Designing a nanobody against a snaclec-like protein

The target is snaclec coagulation factor IX/factor X-binding protein subunit B-like, from Percomorphaceae, possibly a single domain of it: MKMQWNLFLLILTGQCFFVMCVDHEDQIILIKEKKTWEEALDYCRENHHDLVSITNQTQQTWVEGKVGTTMTESTGDAGTDTGSIWLGLRYTCTLGIWFWVNGEVLNYDNFTSTPSPDCNSAAAMQKVDPYKWVKNPDDQKFYFICVE

The starting nanobody, numbered sequentially along its chain: QVQLQESGGGLVAAGGSLRLSCAASGNIGGFLYAGWYRQAPGKERELVASIYASGTTEYADSVKGRFTISRDNAKNTVYLAMASLKPEDTAVYYCAALQNVRDYSGRRGGRFYVYWGQGTQVTVSS

Predicted complex (target, then binder):
């Protein structure tokens, strides 16, 4: 049965090569509405499952592919947008840590450089290559990515 | 509200061992993160050890190989096993946790709660 094929994600590289790989595109949803980080989190948790978490290079590549395709199809905004795309990664001053909203460990990151600790900040991804993560004030309004 | 209470501190000779406990008043299965912090006199509070919901652990360089963080969900307790203690480990040790609350009534800022214990003194004598 096709539910048993989810176990084929035991692929050591973390890549999906089975028929279920088509389904990961349904799992990543770029929302082209500019919202603050908290508004984006609310939207994703109300309408989908959560803001995106990216815990390895394979997932980063999937997200880059989704962003690249969607931005290419949006012909009116190429190359002029200074905005970014919210991720489910947040800093908390009280504990002094970055954390994924889904509780995954932060072993993988794609930051341009080690972000300085600032309260009320979260990570956003650049809209174009090299798709680096950048710390931003949480009240900035960006596009964002939900997962199912 | 979850409350955290540390125990197991005290006076120990250099080279000795202690195990700190952090008992939670609620279910710790929902914690995204728990950590041990310490503050020595005249110093800023520093992170000592972390444990994430996944079970992954991280340690400050100064304690790697000597300290072990763990959790027991059935007992709602987070532990810090400390071995090969040195006088520089003398500090008040604090337990902290981060809780994700997904079933929230729409209140501003109520999705992630941080909890702190009151601290337990560890004193390492030479």

All structures and binding effects described here are computed, and however plausible, none has been measured.

1. What happens when the starting design, our first baseline, takes L to Y at position 98 and R to E at position 111, both in CDR3? Prediction: affinity is much lower. Y98 still lies against target L95 and F99, but E111 trades a salt bridge with target D42 for a hydrogen bond to the target's C93 backbone. The binder shifts, and its R102 loses target R45, H49 and D50. Reversing a charge beside acidic D42 may be costly, though either mutation could be responsible.

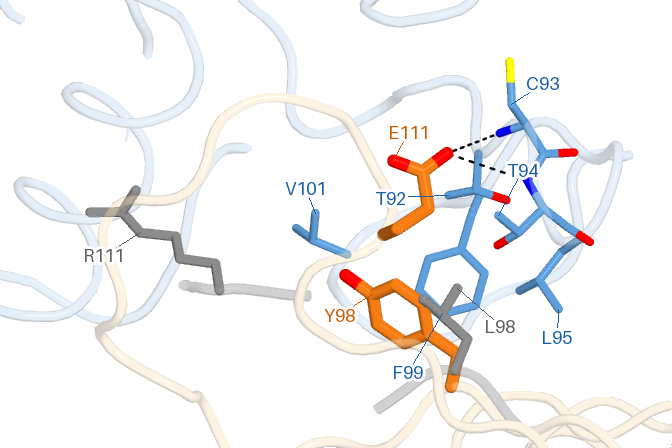
R to E at position 111 and L to Y at position 98 near target C93, L95 and F99, with the old binder overlaid on the new pose, old side chains gray, new ones orange and target residues blue. Throughout, dashed lines are the polar contacts of just the one model drawn; a bond that most other predictions lack is treated as absent in the text.

2. How does F to L at position 112, in CDR3, fare? Prediction: the mutation impairs binding. The F ring spans target W37, L41, F99 and V101, whereas L reaches only W37 and F99. Binder R111 also loses its salt bridge with target D42. This broad hydrophobic patch seems to need the larger side chain.

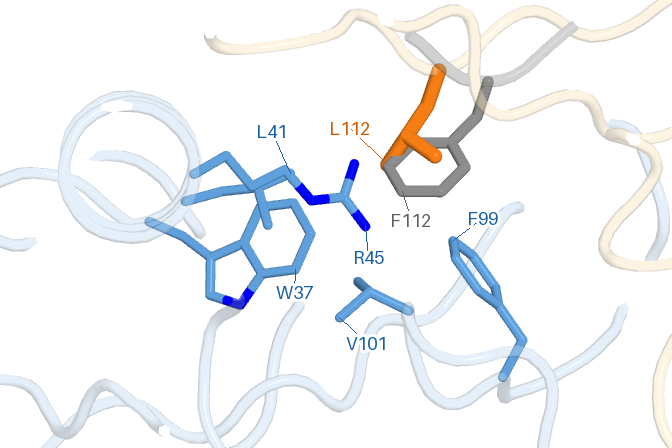
F to L at position 112, with target W37, L41, F99 and V101.

3. What about Y to R at position 52 in CDR2, with R to N at position 102 in CDR3? Prediction: the effect is negative. Position 52 exchanges packing on target V105 for a hydrogen bond to the target's W98 backbone. N102 still touches target R45 but gives up the salt bridge to D50 and the bond to the H49 backbone. The pose moves, and the two mutations' shares cannot be separated.

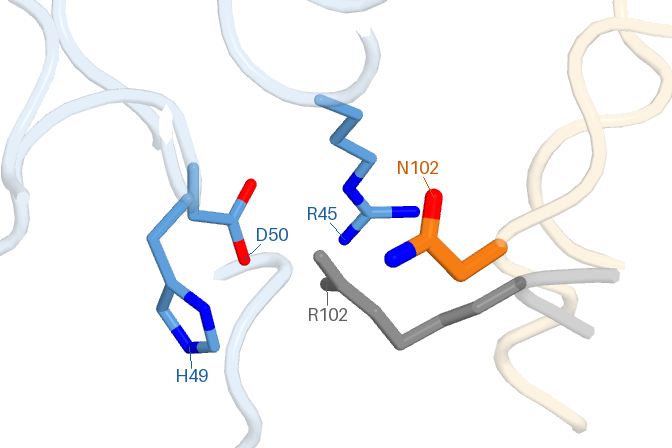
R to N at position 102, with target R45, H49 and D50.

4. Suppose the mutant carries L to P at position 98 and R to Y at position 102. What follows? Prediction: binding is severely impaired. P98 remains against target L95 and F99, while Y102 has no lasting contact, and binder L32 leaves target F99 and G103. Proline's rigid backbone may distort CDR3, but the lost contacts at 102 could also contribute.

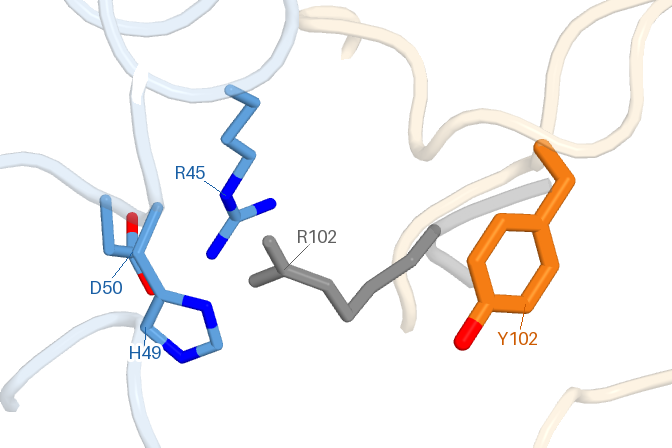
R to Y at position 102, with target R45, H49 and D50.

5. What comes of L to F at position 32 in CDR1, plus T to Y at position 56 in CDR2? Prediction: affinity is about the same, so the baseline stays. Each ring keeps its predecessor's partners, target F99 and G103 for position 32 and V105 for position 56. Binder N100 gains a hydrogen bond to the target's V101 backbone, while binder R111 leaves target L41. The extra bulk appears to be accommodated without adding much.

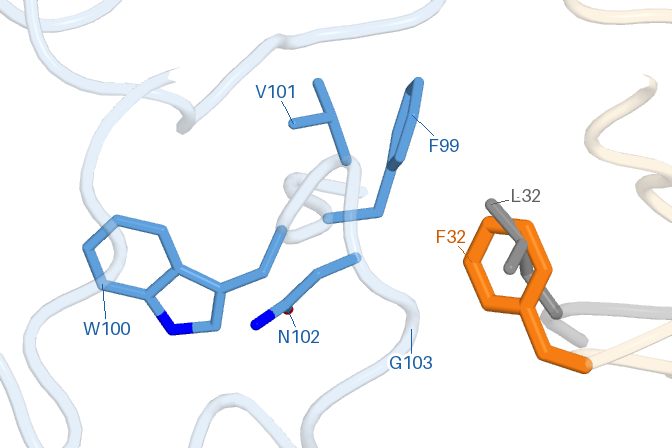
L to F at position 32, with target F99 and G103 and their neighbors.

6. How does binding respond to Y to V at position 33, in CDR1? Prediction: affinity is lower. Y33 rests on target L95 and I97, which V only grazes. Hydrophobic character alone is apparently insufficient when the side chain is too short to reach.

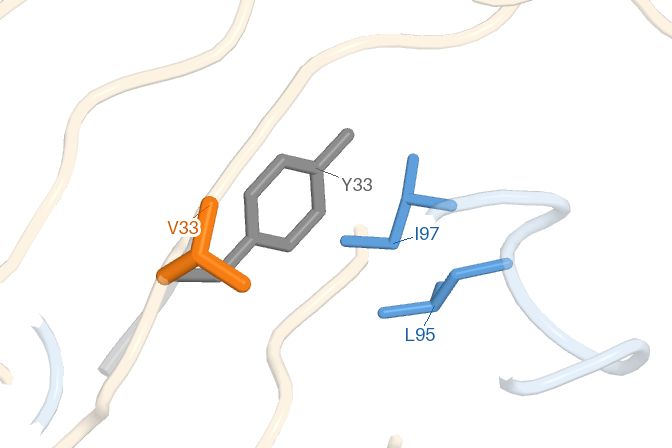
Y to V at position 33, with target L95 and I97.

7. And L to W at position 98, on its own? Prediction: the effect is strongly negative. L98 sits against target L95 and F99, but with W the binder finds no reliable placement, so new contacts cannot be read. The likely explanation is a space too tight for the double ring.

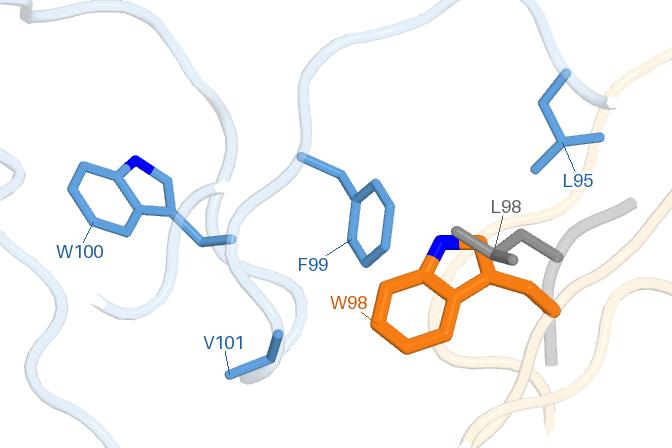
L to W at position 98, with target L95, F99, W100 and V101.

8. What do S to G at position 54, in CDR2, and L to A at position 98 do together? Prediction: they greatly impair binding. S54 only brushes target G103 and V105, and G brushes V105 alone. A98 loses target F99 and hardly reaches L95, while binder L32 and R102 also shed contacts. A hollow left at 98 is a plausible cause, although this mutant does not isolate it.

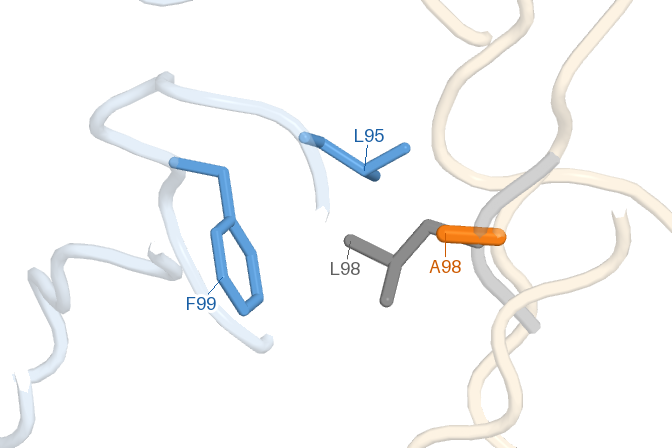
L to A at position 98, with target L95 and F99.

9. Where does Y to K at position 52, with L to S at position 98, lead? Prediction: affinity falls sharply. No dependable pose emerges. Both mutations put polar groups where the baseline meets hydrophobic target residues, V105 for position 52 and L95 and F99 for position 98, which may explain the decline.

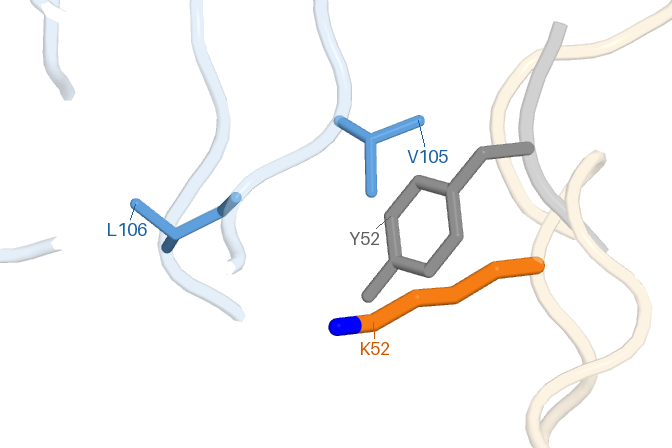
Y to K at position 52, with target V105 and L106.

10. What is the effect of T to G at position 56 and R to K at position 111? Prediction: it is positive, and this mutant becomes the baseline. Both positions actually lose contact: G56 scarcely meets target V105, and K111 holds no steady partner in place of target L41 and D42. Binder R102 also loses its bond to target H49. However, binder S54 now hydrogen-bonds to the target's G103 backbone and packs on E104. Glycine may let CDR2 settle closer, but neither mutation is tested alone.

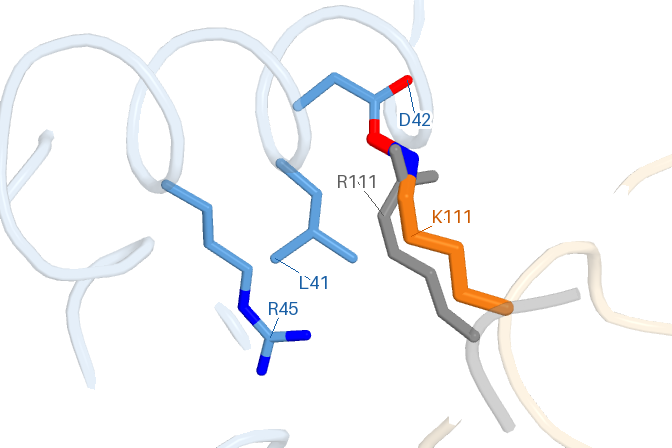
R to K at position 111, with target L41, D42 and R45.

11. On this baseline, what does R to F at position 102 do? Prediction: binding is essentially unchanged, and R is retained. By now R102 only lies against target R45, a like charge, and F makes no stable contact. Meanwhile binder R108 forms a salt bridge with target D50, and the binder's G110 backbone bonds to target D42. Other parts of the loop seem able to compensate.

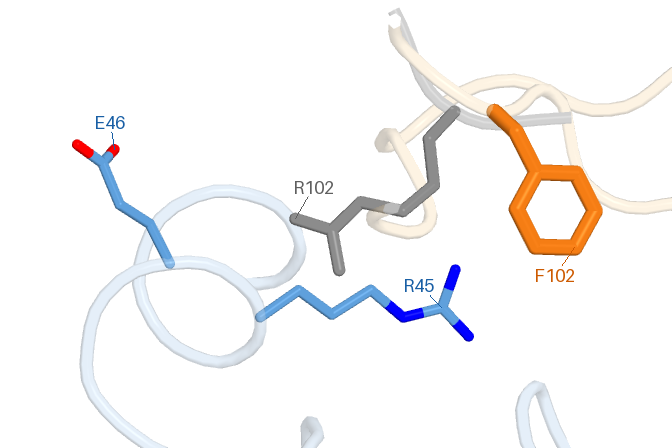
R to F at position 102, with target R45 and E46.

12. How does S to W at position 54 turn out? Prediction: affinity is far lower. W packs on target E104 and V105, but the hydrogen bonds to G103 disappear, and binder Y52 and E58 both lose target V105. The bulky ring probably pries CDR2 away from this target loop.

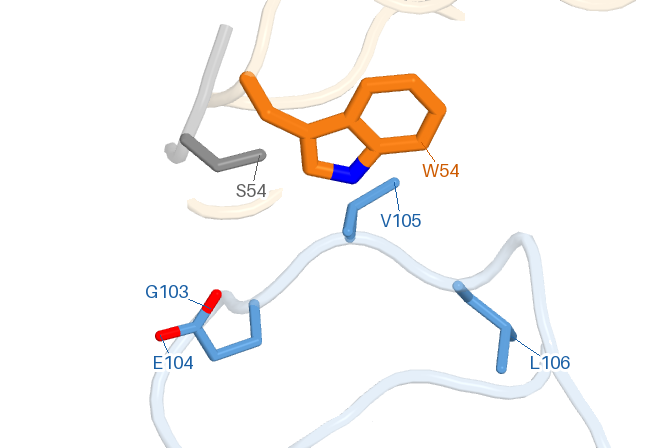
S to W at position 54, with target G103, E104 and V105.

13. What changes with G to R at position 109, in CDR3? Prediction: the mutation improves binding and joins the baseline. G109 has no steady partner, whereas R109 forms a salt bridge with target D42 and uses its backbone to bond to target R45. Binder R108 engages target D50 and the H49 backbone, as binder R102 leaves target R45 and binder L32 leaves target F99. The added positive charge likely anchors the loop on the acidic face of this helix.

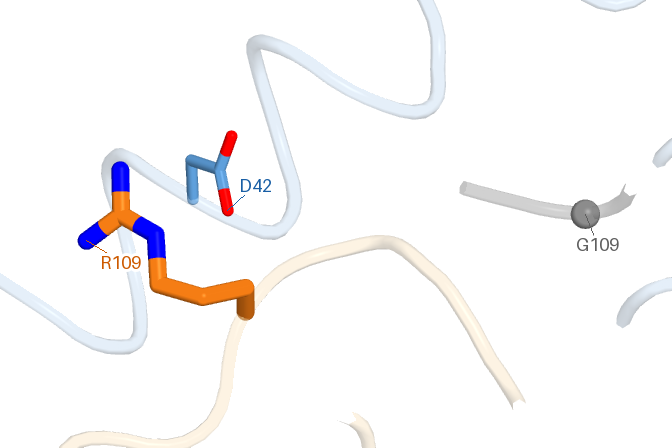
G to R at position 109, with target D42 and the old binder overlaid on the new pose.

14. What about S to P at position 54? Prediction: the effect is neutral, and S stays. P packs on target G103 but loses serine's hydrogen bonds to it and the contact with E104. Binder A53 also releases G103, while binder L32 gains target F99, V101 and G103. That packing may offset the losses, suggesting that compactness matters more at 54 than these particular bonds.

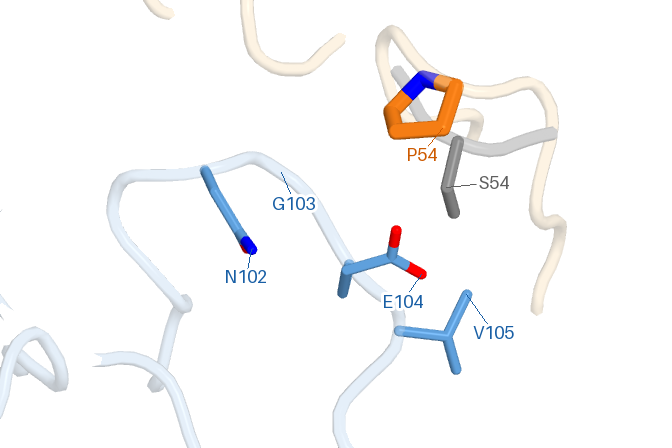
S to P at position 54, with target N102, G103, E104 and V105.

15. What results from E to D at position 58, in CDR2? Prediction: affinity barely moves, so the baseline holds. The shorter D loses target V105, while binder L32 picks up target F99. The contact from 58 appears dispensable.

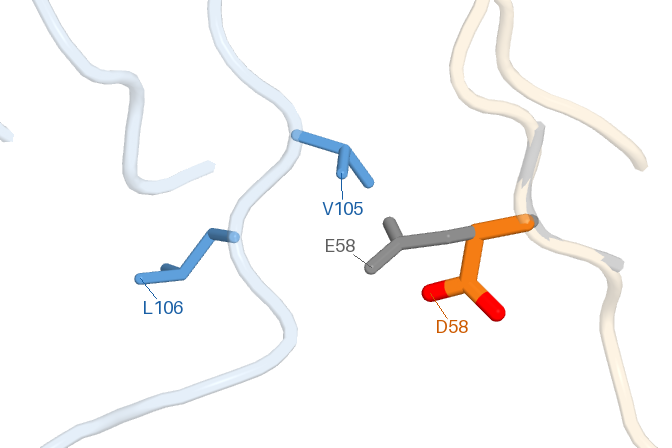
E to D at position 58, with target V105 and L106.

16. How does L to M at position 32 compare? Prediction: there is no appreciable change, and L is kept. L32 merely skims target F99, V101, N102 and G103, while the flexible M packs on F99 and V101. The closer contact brings no evident benefit.

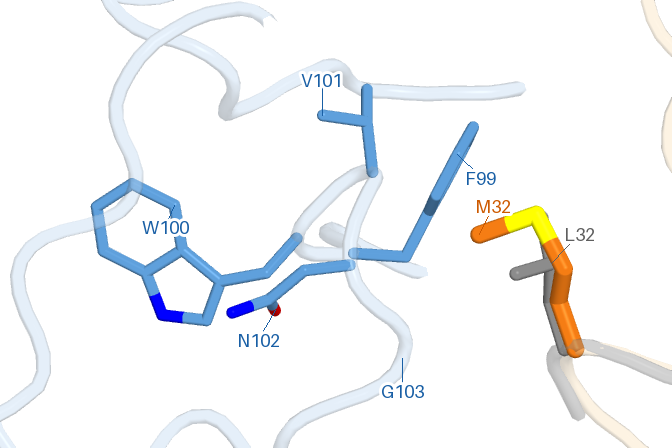
L to M at position 32, with target F99, V101, N102 and G103.

17. What does A to G at position 53, in CDR2, bring? Prediction: binding stays much the same, as does the baseline. G loses alanine's packing on target G103 but preserves the backbone-to-backbone hydrogen bond, so the methyl group seems to add little.

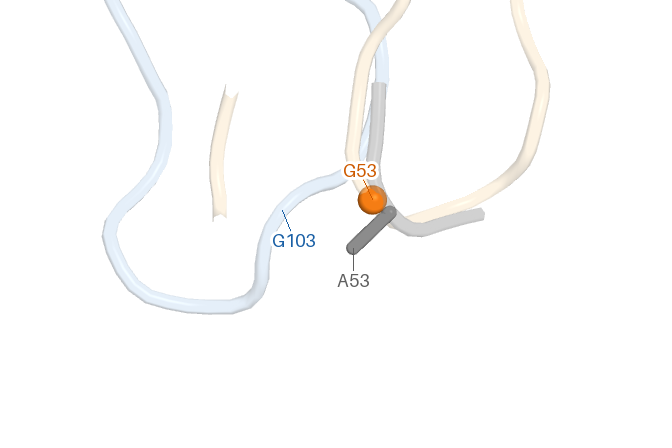
A to G at position 53, with target G103.

The best design is mutant 13, which carries T to G at position 56, G to R at position 109 and R to K at position 111. Its predicted affinity is far higher than the starting design's, and its interface is modelled with confidence.

Its sequence: QVQLQESGGGLVAAGGSLRLSCAASGNIGGFLYAGWYRQAPGKERELVASIYASGGTEYADSVKGRFTISRDNAKNTVYLAMASLKPEDTAVYYCAALQNVRDYSGRRRGKFYVYWGQGTQVTVSS

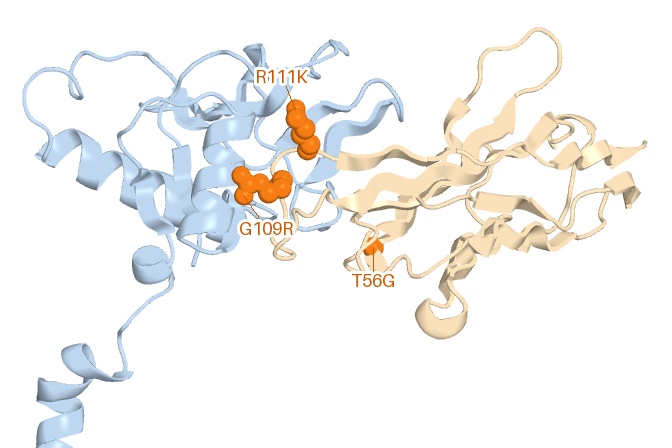
The final complex, with the target pale blue, the binder pale orange and the side chains that differ from the start as orange spheres.

The predictions favor a well-fitted hydrophobic core. Binder L98 meets target L95 and F99, and every mutant replacing it fares far worse, though only W is tested alone. Binder Y33 covers target L95 and I97, and binder F112 spans target W37, L41, F99 and V101; smaller side chains at either position lower predicted affinity. Binder Y37, V114 and W116 also surround target L95, but are untested.

Beside this core, the predictions favor positive charge on CDR3. In the final model, binder R108, R109 and K111 pair with target D50, D42 and E38 respectively, with the clearest evidence for R109. They also favor a compact CDR2, whose A53 and S54 bond to the target's G103 backbone while its Y52 rests on target E104 and V105. Positions 32, 53, 58 and, in the later baseline, 102 tolerate the substitutions tried. The changes to avoid are resizing L98, trimming Y33 or F112, adding a bulky ring at 54 and, less certainly, placing a charge at 52 or an acid at 111.